Tuning a minibinder against a DUF2267 protein

A phenylalanine stands out on one helix of the target, a DUF2267 domain-containing protein from Rhizobiaceae, and a 67-residue helical minibinder gathers side chains around its ring. All structures and binding effects here are computed, not measured, and reflect how a structure prediction model judges the interface.

Target sequence: MSDLVTRVTENVGIAPAQAEKAIGMMLGFLQREAADGPVARMIEATPGAAELVARFNGEGKSGGLLGKIVGAFGGGVMALGQQLMSEGLSMGEITALAKEVIAYGKEHAGEDTVNEVIDSVPGLRQFV

Starting binder: SRIRAAQALLARQLDDFKDFTRRNYGDEAPEKLALLDQLDVDEIDDLSTIARILFLMRFVKAAVANQ

Folding the sequences together gives this model.
């Protein structure tokens, strides 16, 4: 179990399998939505991250009226939030998860790289 | 009941969010409002779905405020 999964499990208070899925979904989201260079550096520098992205990328595809509304209002971070709530995470747990992933990324890839990622995704900074 | 209380909250927050949408999206507001008008709060009887919509509206308002 990677150190990141352990930190999320303990500090957010969710089950290890739930943590793995949530981390993979979040990193996959960043890979799709944020600037390619900084995200690639962050994932490469973070032990276990690429495996989690590969396992959980593409989870949570959905359409319907709520999906259209999410898309109309600017999309990406809101879609991630909806997907994480569908996995059972509360608002508080999602916020804590985001902060742990960001802190861990800063430790391994550096603050500048992670800040570039955050700044490239509309709405993400208010989460962290 | 809990569902009725949650629906009442959603209805109030949705009305506020439609007003927010009118104020903040200019020429794009009519299309967004048309989607919001399709939500039938009385037919949304699942607490998880209500929470997701409340989260969406809160997040959008915060994102606009930080621009």
């Amino acid at each position: 179990m990677s150190d990141l999964v352990t930190r999320v499990t303990e500090n957010v208070g969710i089950a290890p399998a739930q943590a793995e899925k949530a981390i993979g979904m979040m990193l996959g989201f960043l890979q799709r939505e944020a600037a390619d260079g900084p995200v690639a550096r962050m994932i490469e520098a973070t032990p276990g991250a690429a495996e989690l992205v590969a396992r959980f990328n593409g989870e949570g595809k959905s359409g319907g009226l709520l999906g259209k509304i999410v898309g109309a209002f600017g999309g990406g971070v809101m879609a991630l939030g909806q997907q994480l709530m569908s996995e059972g995470l509360s608002m508080g747990e999602i916020t804590a998860l985001a902060k742990e992933v960001i802190a861990y990324g800063k430790e391994h890839a550096g603050e500048d790289t992670v800040n570039e990622v955050i700044d490239s995704v509309p709405g993400l900074r208010q989460f962290v | 009941s809990r569902i009725r209380a949650a629906q009442a909250l959603l209805a109030r927050q949705l009305d506020d969010f439609k007003d927010f949408t009118r104020r903040n999206y200019g020429d794009e507001a009519p299309e967004k409002l048309a989607l919001l008008d399709q939500l039938d709060v009385d037919e949304i009887d699942d607490l998880s779905t209500i929470a997701r919509i409340l989260f969406l509206m809160r997040f959008v308002k915060a994102a606009v405020a930080n621009q």

That phenylalanine is the target's F73, which lies in a largely nonpolar stretch with L65, L66, I69, V70 and M78. Every swap below is made in the binder, and each mutant is compared with the parent sequence, meaning the best design so far.

1. What does R52F+L56F do, when R52 only grazes the target's L66 and Q82, and L56, also on the binder's third helix, rests against the target's V70 and M78? Prediction: Predicted affinity rises sharply, and this mutant becomes the parent sequence. F52 nestles among the target's L66, V70, M78, G81, Q82, M85 and M91, while F56 extends its reach to the target's I69 and F73. Aromatic rings probably fill this greasy surface better, though the two swaps share the credit.

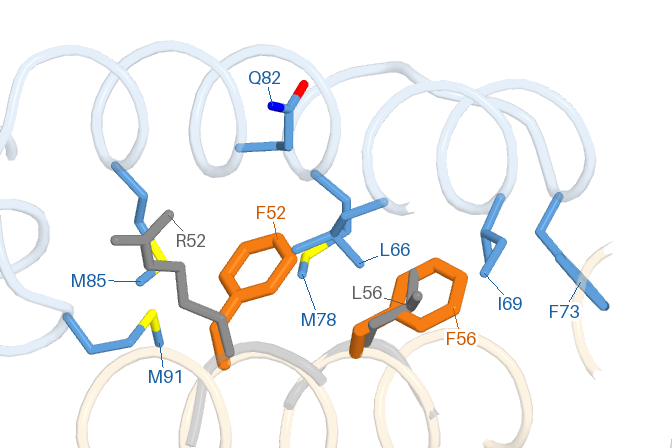
R52F+L56F, with the old binder overlaid on the new pose, old side chains in gray, new ones in orange, and target residues including L66, F73, M78 and M91 in blue. In every panel, a dashed line is a polar contact in that particular model; some don't hold up in repeat predictions, and the text doesn't count them.

2. K32, on the second helix, lies against the target's A72 and F73 and hydrogen-bonds to the A72 backbone. How does K32I fare? Prediction: Predicted affinity holds about level, so the parent sequence stays. I32 touches only the target's F73, suggesting that the hydrogen bond contributes little.

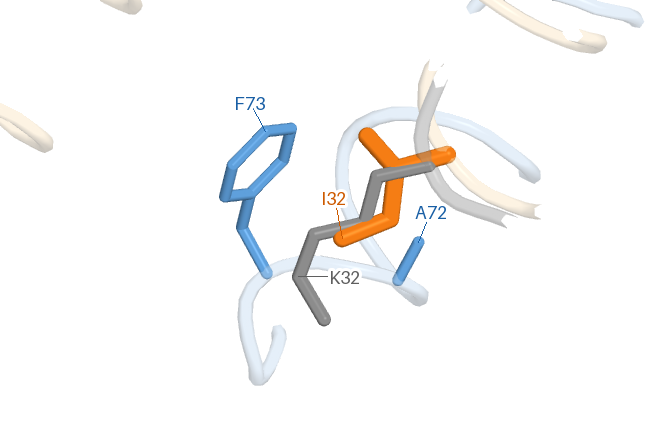
K32I beside the target's A72 and F73.

3. What follows from F55L, where the third-helix ring contacts the target's M78, M91 and F127? Prediction: Predicted affinity falls, and the swap is dropped. Leucine still meets the target's M78 and F127 but no longer M91, which may be the contact that counts here.

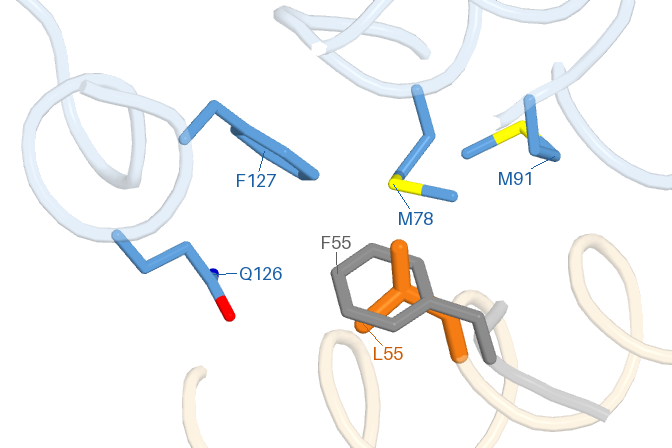
F55L with the target's M78, M91, Q126 and F127.

4. The binder's I44 sits in a loop with no lasting target contact, while S48, on the third helix, touches the target's S90 and hydrogen-bonds to its M91 backbone. What comes of I44T+S48N? Prediction: Predicted affinity rises, and both swaps enter the parent sequence. N48 does what serine did and T44 still has no steady partner, so the contacts leave the gain unexplained.

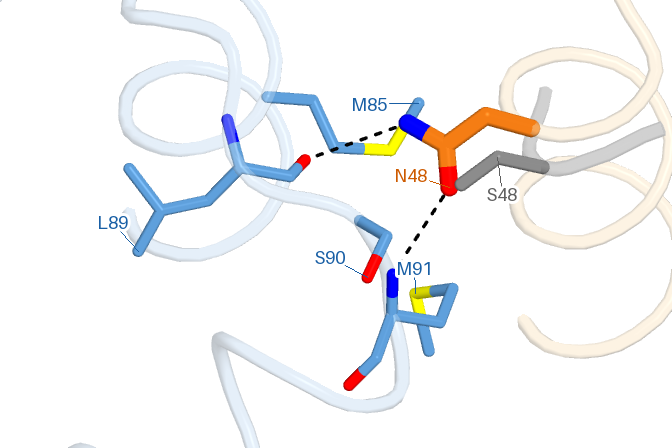
S48N near the target's M85, L89, S90 and M91.

5. How does L35I+F56E turn out, with L35 on the second helix meeting the target's K68 and I69, and F56 covering the target's I69, V70, F73 and M78? Prediction: There is little change in predicted affinity, and neither swap is kept. I35 retains the same partners, while E56 touches only the target's V70 and M78. A charge usually suits such a surface poorly, but glutamate may be long enough to lay its carbons there and turn its acid toward water.

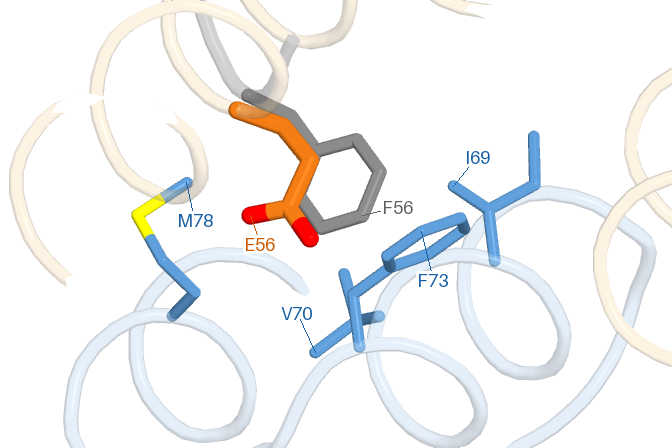
F56E against the target's I69, V70, F73 and M78.

6. What about K32L, replacing the lysine that lies along the target's A72 and F73 and bonds to the A72 backbone? Prediction: Predicted affinity is essentially unchanged, and lysine stays. Leucine touches both target residues without the hydrogen bond, so nonpolar contact seems to serve about as well.

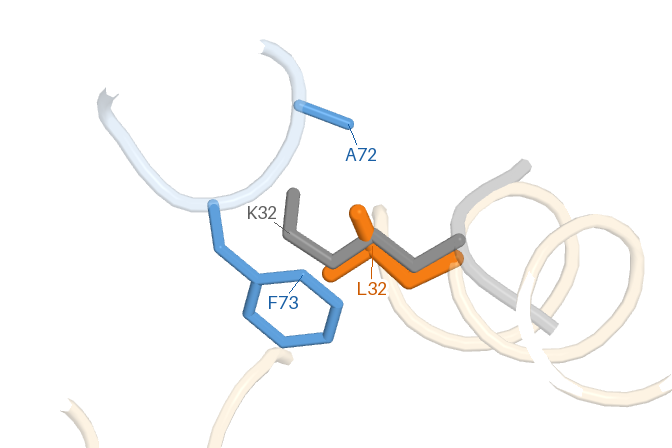
K32L next to the target's A72 and F73.

7. With K32 on the target's A72 and F73, and F56 on the target's I69, V70, F73 and M78, what is the effect of K32R+F56D? Prediction: Predicted affinity falls steeply, and the mutant is discarded. Arginine preserves the lysine's contacts, but D56 scarcely reaches the target's V70 and M78, and the binder's F52 and F59 lose the target's M78 and V77, respectively. Aspartate is the likelier cause: being shorter than glutamate, it may hold its charge too near the nonpolar surface.

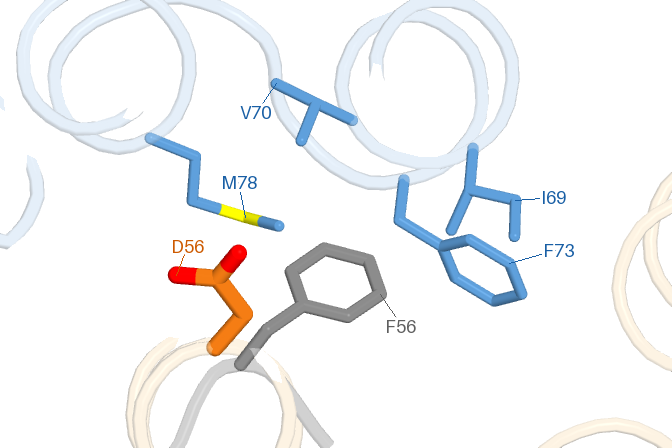
F56D with the target's I69, V70, F73 and M78.

8. V60, on the third helix, leans on the target's F73, while K32 meets the target's A72 and F73. Where does K32L+V60S lead? Prediction: Predicted affinity stays about where it is, and the parent sequence stands. L32 again touches both target residues, but S60 makes no lasting contact, which suggests that the valine's contribution is minor.

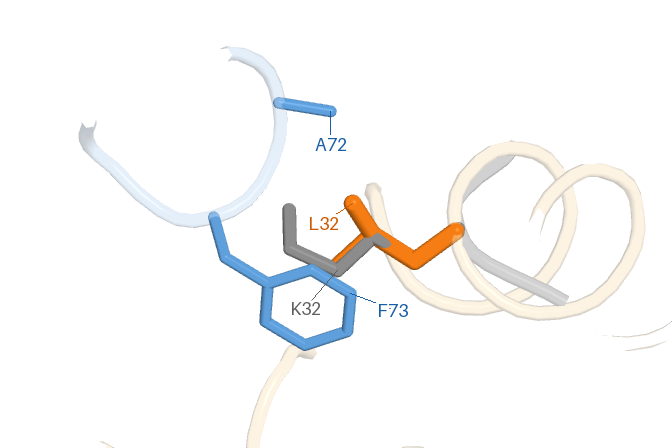
K32L alongside the target's A72 and F73.

9. What happens with I3K+V60A, when I3 on the first helix has no steady partner and V60 touches the target's F73? Prediction: The pair leaves predicted affinity much the same and is not carried forward. Neither new residue engages the target consistently. As with serine, position 60 appears to tolerate a smaller side chain.

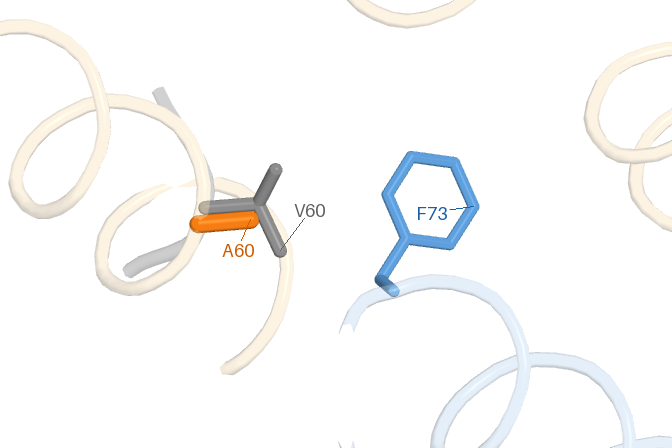
V60A near the target's F73.

10. N48 touches the target's S90 and bonds to its M91 backbone, and F56 spans the target's I69, V70, F73 and M78. How does N48T+F56H compare? Prediction: Predicted affinity is roughly flat, so the parent sequence remains. H56 keeps the phenylalanine's partners, plausibly because it too is a flat ring. T48 trades the asparagine's contacts for the target's M85, and the binder's F59 picks up the target's F127, so gains and losses may cancel.

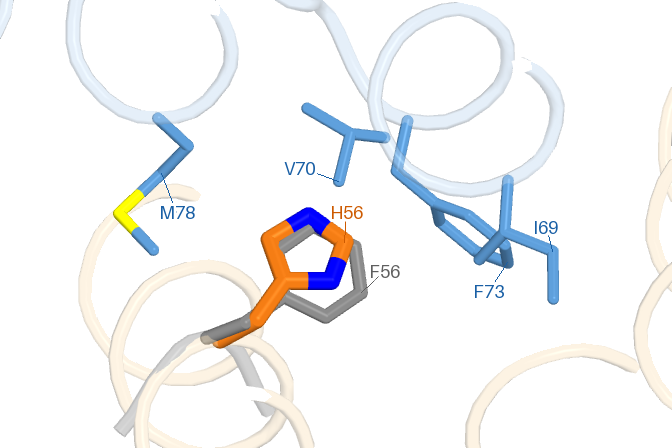
F56H among the target's I69, V70, F73 and M78.

11. What does F55I bring, in place of the ring that meets the target's M78, M91 and F127? Prediction: Predicted affinity rises, and I55 joins the parent sequence. Isoleucine gives up the target's M78 but holds M91 and F127, while the binder's F59 also reaches the target's F127. Leucine is the same size yet loses M91, so the position of the branch probably matters more than bulk.

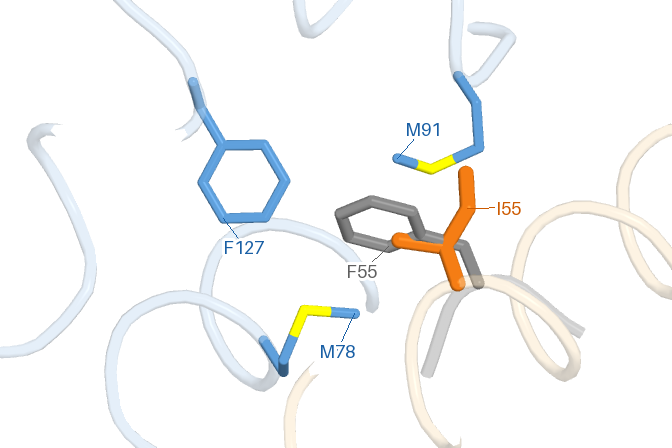
F55I with the target's M78, M91 and F127.

12. How does K32W fare, putting a large ring where lysine touches the target's A72 and F73 and bonds to the A72 backbone? Prediction: This time predicted affinity falls, and lysine is retained. W32 touches both target residues without the hydrogen bond, and the binder's N48 loses its bond to the target's M91. Other mutants shed these bonds at no clear cost, so tryptophan's bulk may be disturbing the fit.

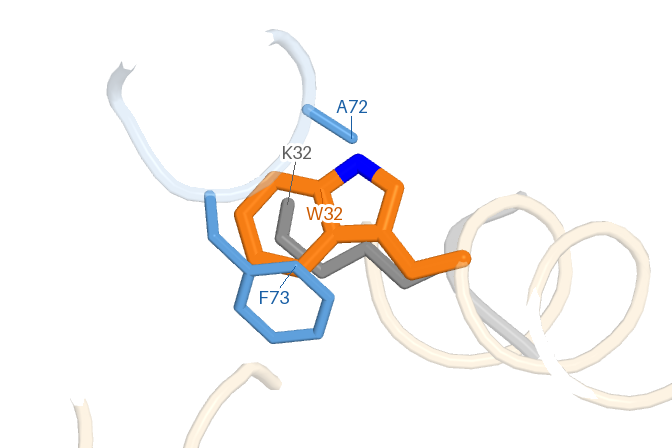
K32W beside the target's A72 and F73.

13. F52 sits among the target's L66, V70, M78, G81, Q82, M85 and M91, and I55 meets the target's M91 and F127. What if F52R+I55F restores the starting residues? Prediction: A large fall in predicted affinity leaves the parent sequence in place. The binder shifts, with R52 touching only the target's L66, F55 only the target's M85, and N48 leaving the target's S90 and M91. F56 is still present, so it apparently cannot make up for these losses.

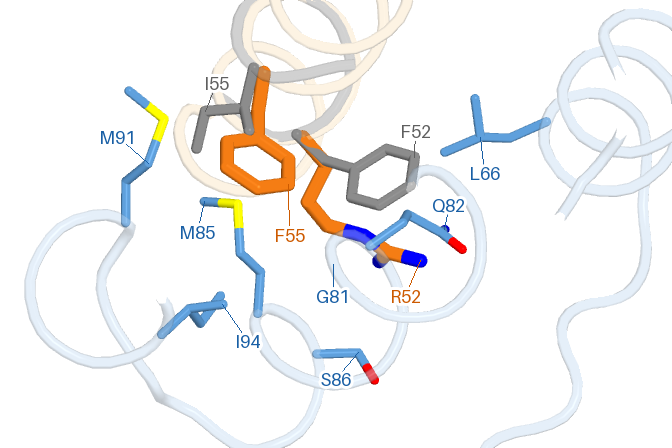
F52R+I55F, with the old binder overlaid on the new pose, near target residues including L66, Q82, M85 and M91.

14. What results from K32Q+F59Y, when K32 meets the target's A72 and F73, and F59 on the third helix meets the target's V77, M78, G123, Q126 and F127? Prediction: Predicted affinity hardly moves, and neither swap is adopted. Q32 reproduces the lysine's contacts. Y59 loses the target's Q126 but hydrogen-bonds to its P122 backbone, while the binder's N48 loses its own hydrogen bond. The retained ring probably does most of the same work.

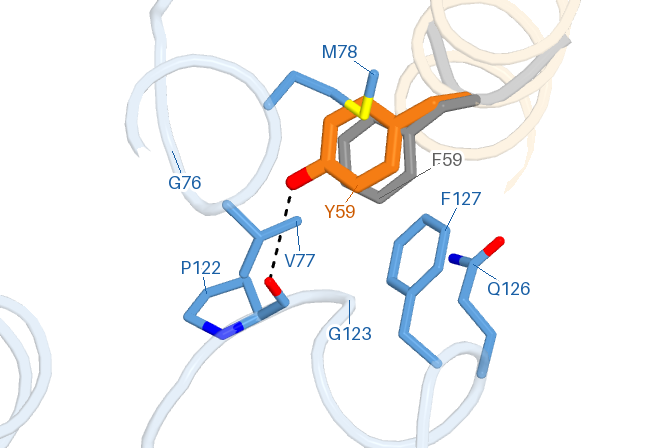
F59Y amid target residues including V77, M78, P122, Q126 and F127.

15. What does F52D do, exchanging the ring cradled by the target's L66, V70, M78, G81, Q82, M85 and M91 for a short acid? Prediction: Predicted affinity falls sharply, and F52 stays. D52 makes only a backbone hydrogen bond with the target's Q82. The binder shifts, pulling N48 off the target's S90 and M91 and moving I55 onto the target's Q82, M85 and S86. This single swap suggests that F52 anchors the binder in a pocket ill suited to charge.

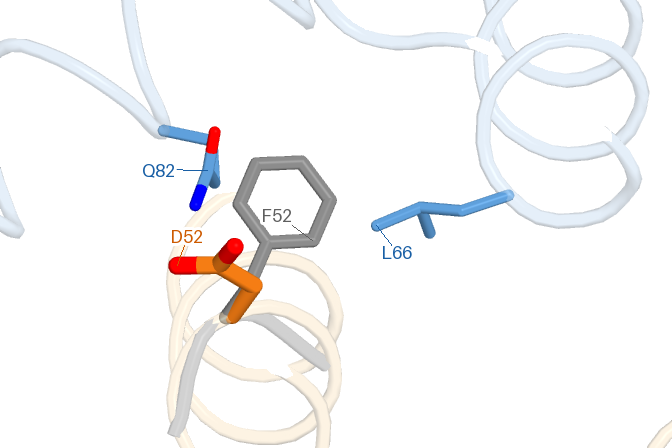
F52D, with the old binder overlaid on the new pose, beside the target's L66 and Q82.

16. With I55 on the target's M91 and F127, and F59 on the target's V77, M78, G123, Q126 and F127, how does I55F+F59Q do? Prediction: Predicted affinity falls, and the mutant is set aside. F55 regains the target's M78, while Q59 keeps just the target's M78 and hydrogen-bonds to its Q126. Losing the ring at 59 may hurt, but undoing F55I could explain the fall by itself.

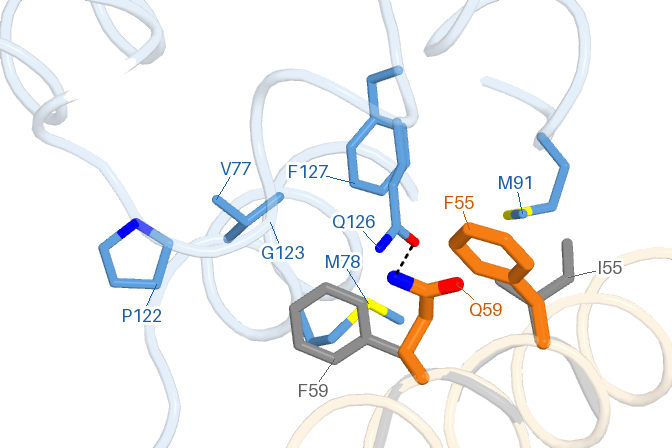
I55F+F59Q with target residues including V77, M78, M91, Q126 and F127.

The best design is mutant 11, which carries I44T+S48N+R52F+F55I+L56F and has a confidently modelled interface and far higher predicted affinity than the start.

Final binder: SRIRAAQALLARQLDDFKDFTRRNYGDEAPEKLALLDQLDVDETDDLNTIAFILIFMRFVKAAVANQ

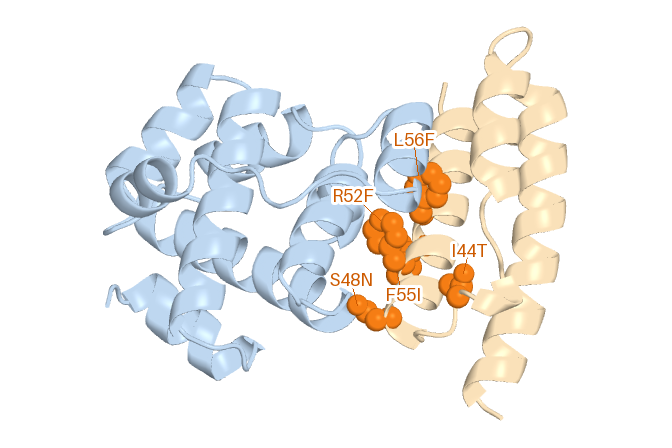
The final complex, with the target in pale blue, the binder in pale orange and side chains that differ from the start as orange spheres.

The predictions favor a binder whose third helix presents a nonpolar face to the target's methionine-rich surface. Phenylalanine at binder position 52 is the clearest preference, filling the pocket around the target's M78, M85 and M91. At 55, isoleucine does better than phenylalanine, and leucine worse. Rings at 56 and 59 give broad contact, although mutants carrying histidine or even glutamate at 56, or tyrosine at 59, hold level. The binder's T44 and N48 are favored as a pair.

Around that core, the binder's F17, T21, Y25 and L36 surround the target's F73 and remain untested, while position 60 accepts small residues and 32 accepts lysine, glutamine, leucine or isoleucine. The predictions argue against charge at 52 and tryptophan at 32 and, less certainly because they come in paired swaps, against aspartate at 56 and glutamine at 59.